# Designing a nanobody against a RelE/StbE family toxin

The target is a type II toxin-antitoxin mRNA interferase toxin of the RelE/StbE family, from the Parcubacteria group.

Target sequence: MRISRIYYTKHFNRAYKKFSKDIQQQVRDREALFLADCFDSRLETHKLGGKLKGFWVFSITRKYRILFVFEDNKEVTFLDIDDHDLYR

Starting nanobody, numbered sequentially along the chain: QVQLVESGGGLVQAGGTLKLSCAASGSSFRFNIMAWYRQAPGKQRELVASITSSGSTNYADSVKGRFTISKDNAENTLYLRMNSLKPEDTAVYYCKAIRATRGTLYAYWGQGTQVTVSS

Predicted starting complex, target first:
């Protein structure tokens, strides 16, 4: 599914800034894949359950994921980037 | 306004024990996830342990068997009991709390508490 627009929360931007430039570059590369197809198999995009029902994640590296939600009109909001074990 | 305040850090000899606390103030709502992170000088901040509102826990491999995360829901307080401390555990320890609502996530960080383990 092609994504038409990404929104970024203040929390996401603060989290992003704390990562190394290498991780930040990987976020930019993965964002390009996500815009082209948010379900690209390399992203391992999936829905969360339990107390995080309604939220989604995709992988940046083996260690880090982006937490996001779908909006209307093929838009999304990025909410956080953190360790995959936090958002299982 | 939610505030997280860590305490219980300090200097300890290798093999020793510390108990960290993270007190949440400014709201009575429960968090979906609470976690401890640590950051050593020149290193990326890393997850140490997490606990969900249902009590499910997760630990970094480097601390399994030595550290125990727990929380007191009545007091909105997160704990980390650290046993068998090693010099490699030296870091600033941070508390993170997450509250998720429909379509919105709030994440809060504490200011950190220093843990120094001498050999």
């Amino acid at each position: 599914m092609r994504i038409s627009r990404i929104y970024y929360t203040k929390h996401f931007n603060r989290a992003y800034k704390k990562f190394s430039k290498d991780i930040q570059q990987q976020v930019r590369d993965r964002e390009a894949l996500f815009l082209a197809d948010c379900f690209d198999s390399r992203l391992e995009t999936h829905k969360l359950g339990g107390k995080l029902k309604g939220f989604w994640v995709f992988s940046i590296t083996r260690k880090y994921r982006i937490l996001f939600v779908f909006e209307d009109n093929k838009e999304v909001t990025f909410l956080d980037i953190d360790d995959h074990d936090l958002y299982r | 306004q939610v505030q997280l305040v860590e305490s219980g850090g300090g200097l300890v000899q290798a093999g020793g024990t510390l108990k960290l606390s993270c007190a949440a103030s400014g709201s009575s709502f429960r968090f979906n996830i609470m976690a401890w992170y640590r950051q050593a000088p020149g290193k990326q901040r890393e997850l140490v342990a997490s606990i969900t509102s249902s009590g499910s826990t997760n630990y970094a491999d480097s601390v399994k068997g030595r550290f125990t995360i727990s929380k007191d829901n009545a007091e909105n307080t997160l704990y980390l009991r650290m046993n068998s401390l090693k010099p490699e555990d030296t870091a600033v320890y941070y508390c993170k709390a997450i509250r998720a609502t429909r379509g919105t996530l709030y994440a809060y960080w504490g200011q950190g508490t220093q843990v120094t383990v001498s050999s």

All structures and binding effects here are estimates from computation, and none has been measured.

## The binder's CDR3 and CDR1 loops

What do I98W+T101Y, both in CDR3, do to the starting design? The variant is disfavored by the calculation. Large aromatic side chains can fill hollows on a target, but neither the start nor this variant settles into a reliable position, so there are no contacts to explain the result. The start remains the incumbent, the best design so far.

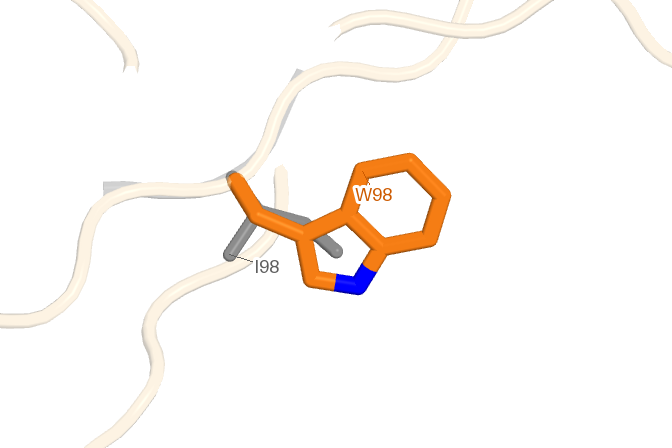
I98W is shown with the old binder laid onto the new pose and no target residue near enough to draw; in the close-ups, old side chains are gray, new ones orange and target residues blue. In every panel, a dashed line is a polar contact in that particular model; the text goes by what most predictions agree on, which may be fewer bonds.

How does N32D+L105I fare? It comes out behind in the prediction. The pair adds a negative charge to CDR1 and moves a side-chain branch closer to the backbone in CDR3. The binder's placement is still uncertain, and the cause cannot be traced.

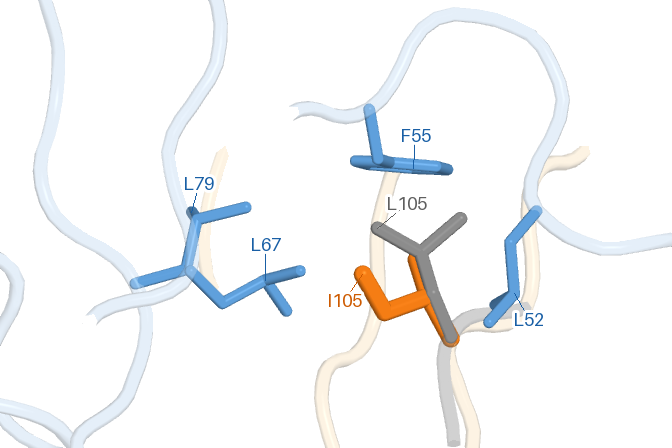
L105I is shown near target L52, F55, L67 and L79, with the old binder laid onto the new pose.

What about T104D+A107L, both in CDR3? This is a far better predicted binder and becomes the incumbent. A well-defined complex appears, in which the binder's L107 rests against the target's H11 and D80, while D104 only grazes target F55. Leucine reaches farther than alanine and can cover the face of a histidine ring, so it is the likelier contributor, although the two substitutions are not separated.

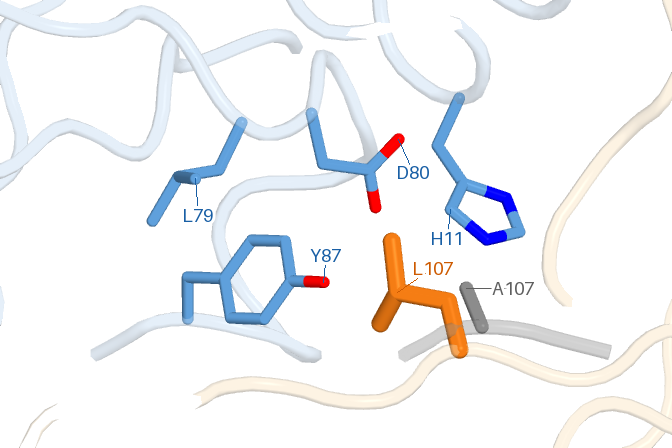
A107L is shown with target H11, L79, D80 and Y87.

## The target's F55 patch, H11 and C-terminal end

What happens with S50N+L105R? It is predicted to impair binding severely, and the defined pose is lost. In the incumbent, S50 of CDR2 lightly brushes target D85 and L86, while L105 sits on a hydrophobic patch formed by target F55, L67 and L79. Burying a charged arginine there is probably costly, though the larger residue at 50 may also interfere.

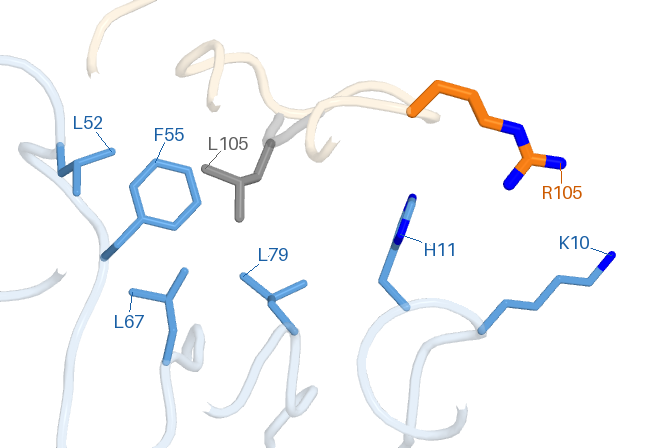
L105R is laid onto the earlier pose beside target K10, H11, L52, F55, L67 and L79.

How does N58R+L107A compare with the incumbent? It is a poorer predicted binder. N58, in CDR2, hydrogen-bonds to target D85 and R88; arginine loses those bonds and lies against R88, bringing positive charges together. A107 gives up target D80 and hardly reaches H11. Elsewhere, binder N32, I33 and L47 gain contacts, but framework Y37 loses target D82, and framework Q44 loses K18 and F19. Either substitution could be responsible.

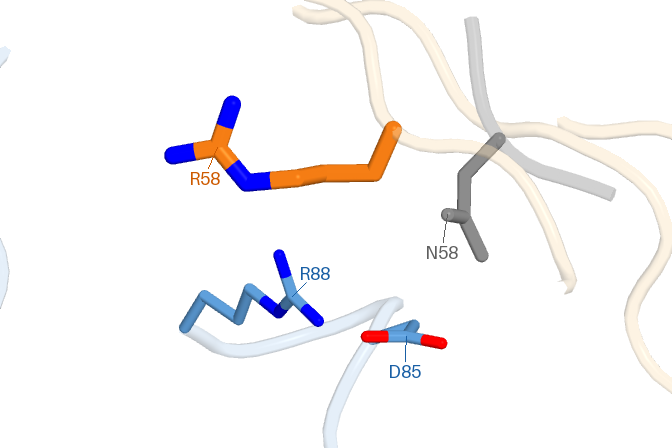
N58R is shown with target D85 and R88.

What follows from L105D+L107V? The pair is predicted to destabilize the complex greatly, leaving no dependable pose. Aspartate sheds its water reluctantly and seems ill-suited to the target's F55 patch, while valine may be too short to replace leucine against H11 and D80.

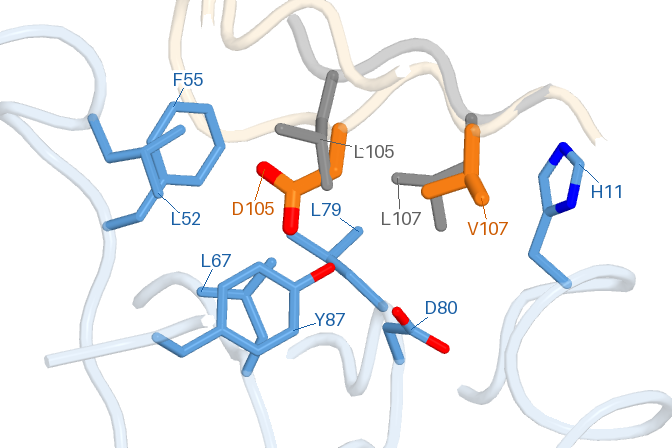
L105D+L107V is laid onto the earlier pose among target H11, L52, F55, L67, L79, D80 and Y87.

And L105T+L107I, at the same positions? This variant comes out far behind in the prediction, again without a settled pose. No charge is added, but threonine offers the hydrophobic patch less surface and a polar hydroxyl. Isoleucine matches leucine in size but branches nearer the backbone, so shape may matter at 107 as well.

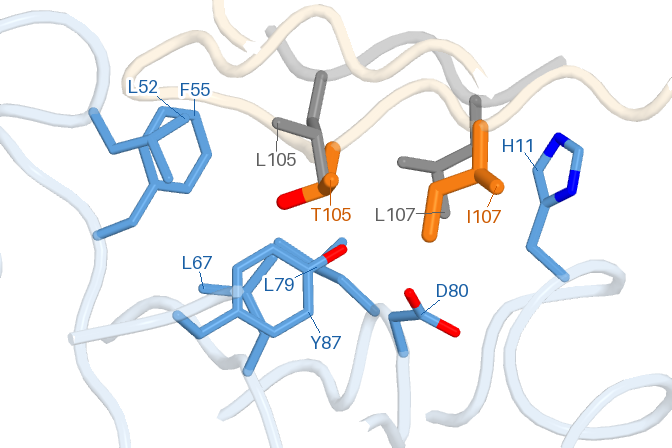
L105T+L107I is laid onto the earlier pose among target H11, L52, F55, L67, L79, D80 and Y87.

What is the effect of Y106F+L107A? The calculation disfavors it. Neither tyrosine nor phenylalanine at 106 keeps a consistent contact with the target, whereas A107 again loses D80 and only skims H11. The binder shifts, gaining contacts with target L52, L86 and Y87 but losing Q44's hold on K18, F19 and S20. The resemblance to N58R+L107A suggests that shortening 107 is the shared problem.

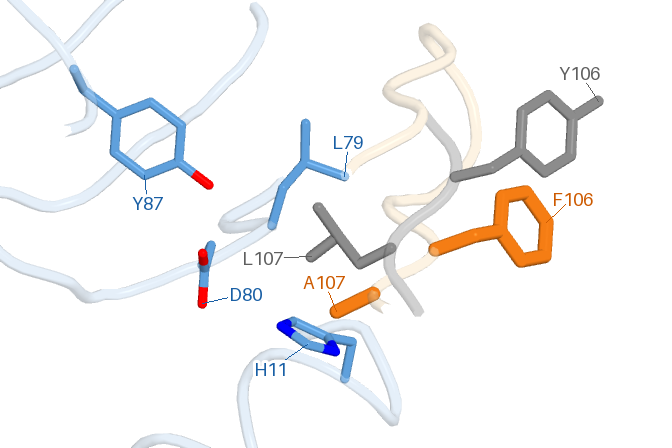
Y106F+L107A is shown with target H11, L79, D80 and Y87.

## The surface around target L52 and L86

How does I33L+T57D perform? It is predicted to impair binding. I33, in CDR1, nestles against target L52 and L86; leucine keeps both and adds Y87. Position 57, in CDR2, makes no lasting contact before or after. The pose moves, and binder N32, L47 and S50 gain contacts while Q44 again parts from target K18, F19 and S20. Gains in one area may not repay losses in another.

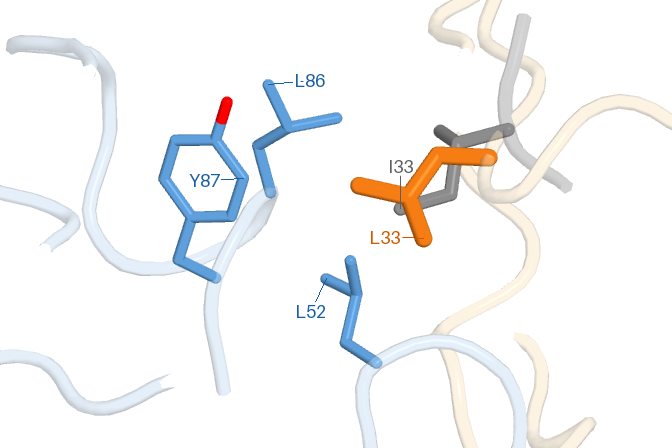
I33L is shown with target L52, L86 and Y87.

What if the substitutions are I33V+L107V? The result is a much poorer predicted binder whose position cannot be fixed. Both side chains stay hydrophobic but lose a carbon, plausibly loosening the fit against target L52 and L86 and against H11 and D80 at the same time.

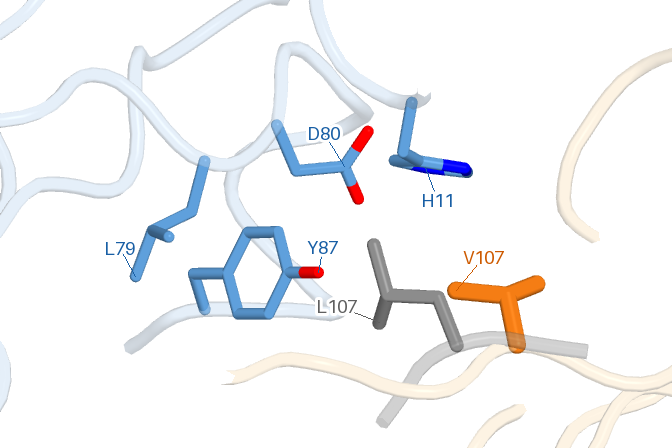
L107V is shown with target H11, L79, D80 and Y87.

What does N58R+R102A do? It is favored by the calculation and becomes the incumbent. R58 lies against target D85 and R88, but lacks asparagine's hydrogen bonds and carries the same charge as R88. Position 102, in CDR3, has no stable target contact as either residue, and framework L47 gains a contact with target L86. These contacts do not clearly explain the gain. Still, R58 is evidently tolerable, which casts further suspicion on L107A in the earlier pairing.

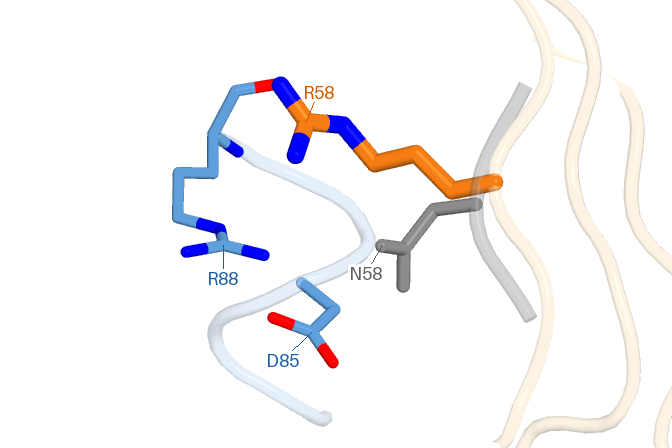
N58R is shown beside target D85 and R88.

How does the new incumbent take I33Y+L107A? The variant is strongly disfavored by the calculation and has no reliable pose. Tyrosine may be too bulky for the place isoleucine occupies against target L52 and L86, while alanine cannot supply leucine's reach toward H11 and D80. Earlier L107A variants keep a pose, hinting that Y33 adds a penalty, although the background also differs.

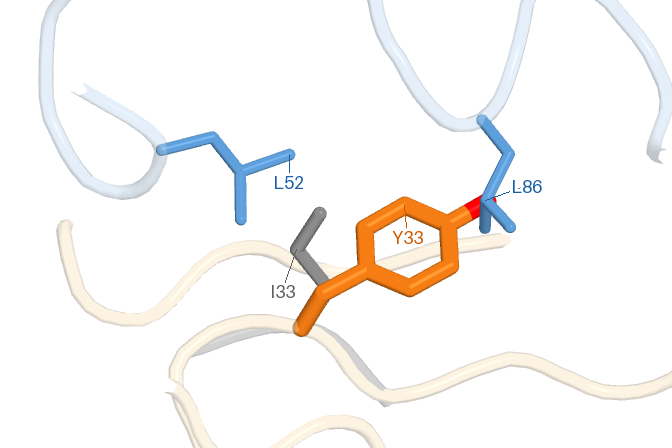
I33Y is laid onto the earlier pose beside target L52 and L86.

## The target's aspartates and neighboring hydrophobic surfaces

What comes of R58D+K96Y? The pair is predicted to destabilize the complex severely, and the pose becomes uncertain. The binder's K96, in CDR3, forms salt bridges with target D80 and D82 and leans against L86; tyrosine cannot provide that positive charge. D58 could attract target R88 but could also repel D85. Both substitutions make the binder less positive opposite an acidic surface, a plausible reason for the loss.

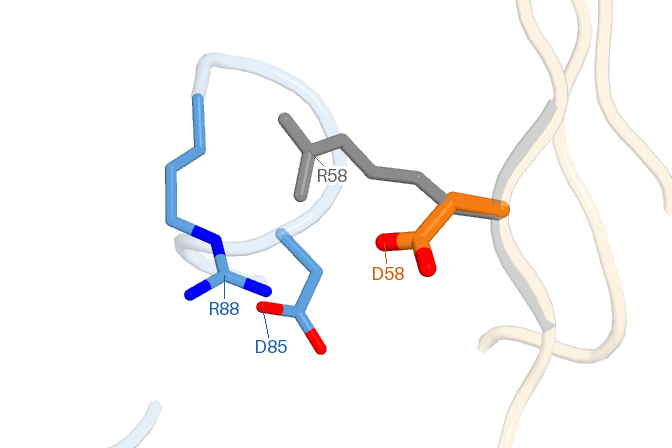
R58D is laid onto the earlier pose beside target D85 and R88.

What about N32W+I33L in CDR1? It comes out far behind in the prediction, although a pose survives. N32 hydrogen-bonds to the backbone of target K51, whereas tryptophan finds no steady partner. L33 keeps target L86 but loses L52. Binder F31 and S53 now touch K51, apparently without making up for the lost hydrogen bond and hydrophobic contact.

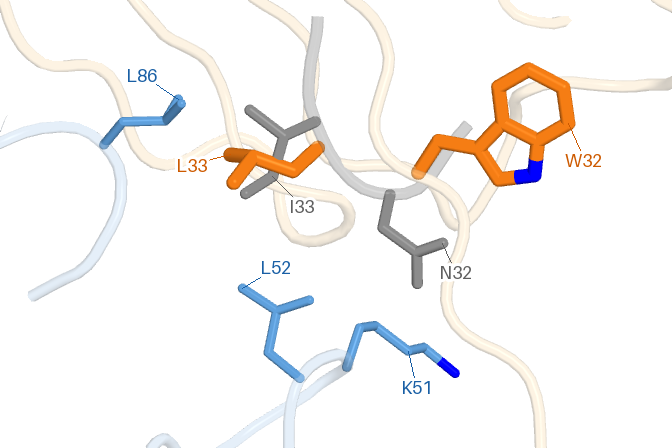
N32W+I33L is shown with target K51, L52 and L86.

How does K96R+L107K fare? It is predicted to impair binding greatly, with no defined pose remaining. Arginine keeps the charge that pairs with target D80 and D82, but its broader tip may not fit where lysine does. K107 might in principle attract D80, yet it replaces leucine's compact nonpolar contact with a flexible, charged chain.

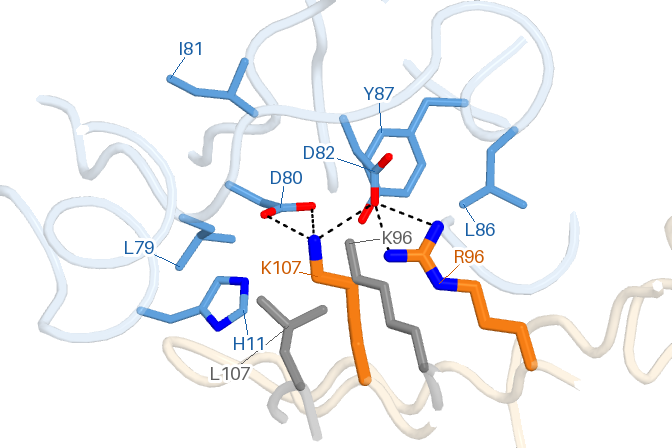
K96R+L107K is shown with target H11, L79, D80, I81, D82, L86 and Y87.

And K96R+L107E, with the opposite charge at 107? This too is a far poorer predicted binder without a dependable pose. Glutamate would sit near target D80 and probably repel it. Since neither charge succeeds, 107 may need a nonpolar side chain, but both variants contain K96R, which could itself account for the losses.

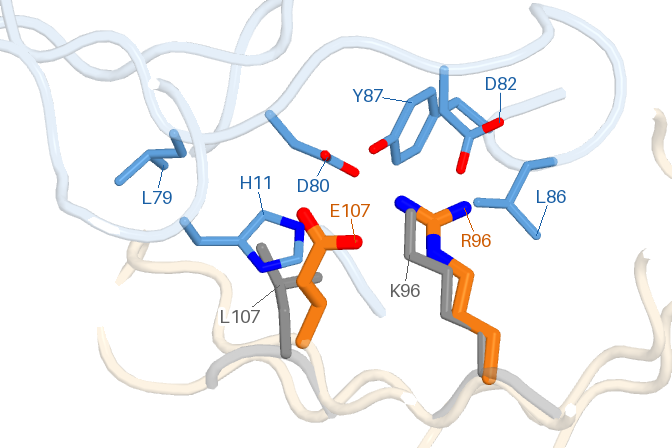
K96R+L107E is laid onto the earlier pose among target H11, L79, D80, D82, L86 and Y87.

What happens with R58N+L105F? The pair is predicted to improve binding and becomes the incumbent. Restoring asparagine recovers the hydrogen bond to target D85 and removes the positive charge beside R88. F105 meets the same target F55, L67 and L79 as leucine did, with a broader ring that may cover them more fully. Binder I98 loses its contact with target L86. Either substitution, or both, may supply the gain.

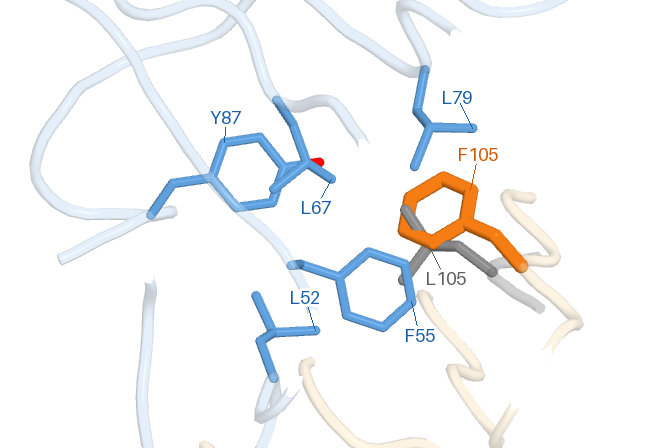
L105F is shown with target L52, F55, L67, L79 and Y87.

## What this target wants from a binder

The best design overall is this last incumbent, a far better predicted binder than the start. It carries R102A+T104D+L105F+A107L, with N58 restored.

Final sequence: QVQLVESGGGLVQAGGTLKLSCAASGSSFRFNIMAWYRQAPGKQRELVASITSSGSTNYADSVKGRFTISKDNAENTLYLRMNSLKPEDTAVYYCKAIRATAGDFYLYWGQGTQVTVSS

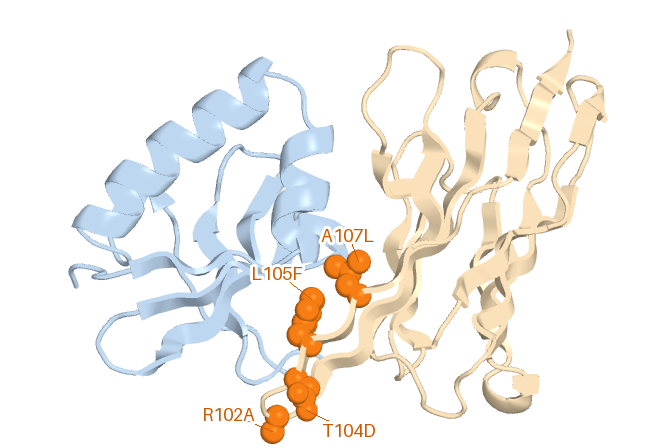
The final complex is shown with the target pale blue, the binder pale orange and side chains that differ from the start as orange spheres.

Because substitutions always come in pairs, these preferences are inferences. In CDR3, the predictions favor a sizable hydrophobic residue at 105, phenylalanine or leucine, against target F55, L67 and L79. They favor leucine at 107 against H11 and D80, and lysine at 96 to pair with D80 and D82. Binder I98 and A100 add nonpolar contacts with target Y87 and F55, respectively.

In the other loops, they favor I33 against target L52 and L86, and N32 for its hydrogen bond to the K51 backbone. Asparagine at 58 can hydrogen-bond to D85, though arginine is tolerated. The framework also carries part of the modelled interface: Y37 hydrogen-bonds to target D82, L47 lies against D83, D85 and L86, and Q44 holds the K18 to S20 stretch.

The predictions discourage charged or small polar residues at 105, shorter, differently branched or charged ones at 107, and replacing K96, I33 or N32. They also warn against shifts that gain contacts near target L52 and L86 while pulling Q44 away.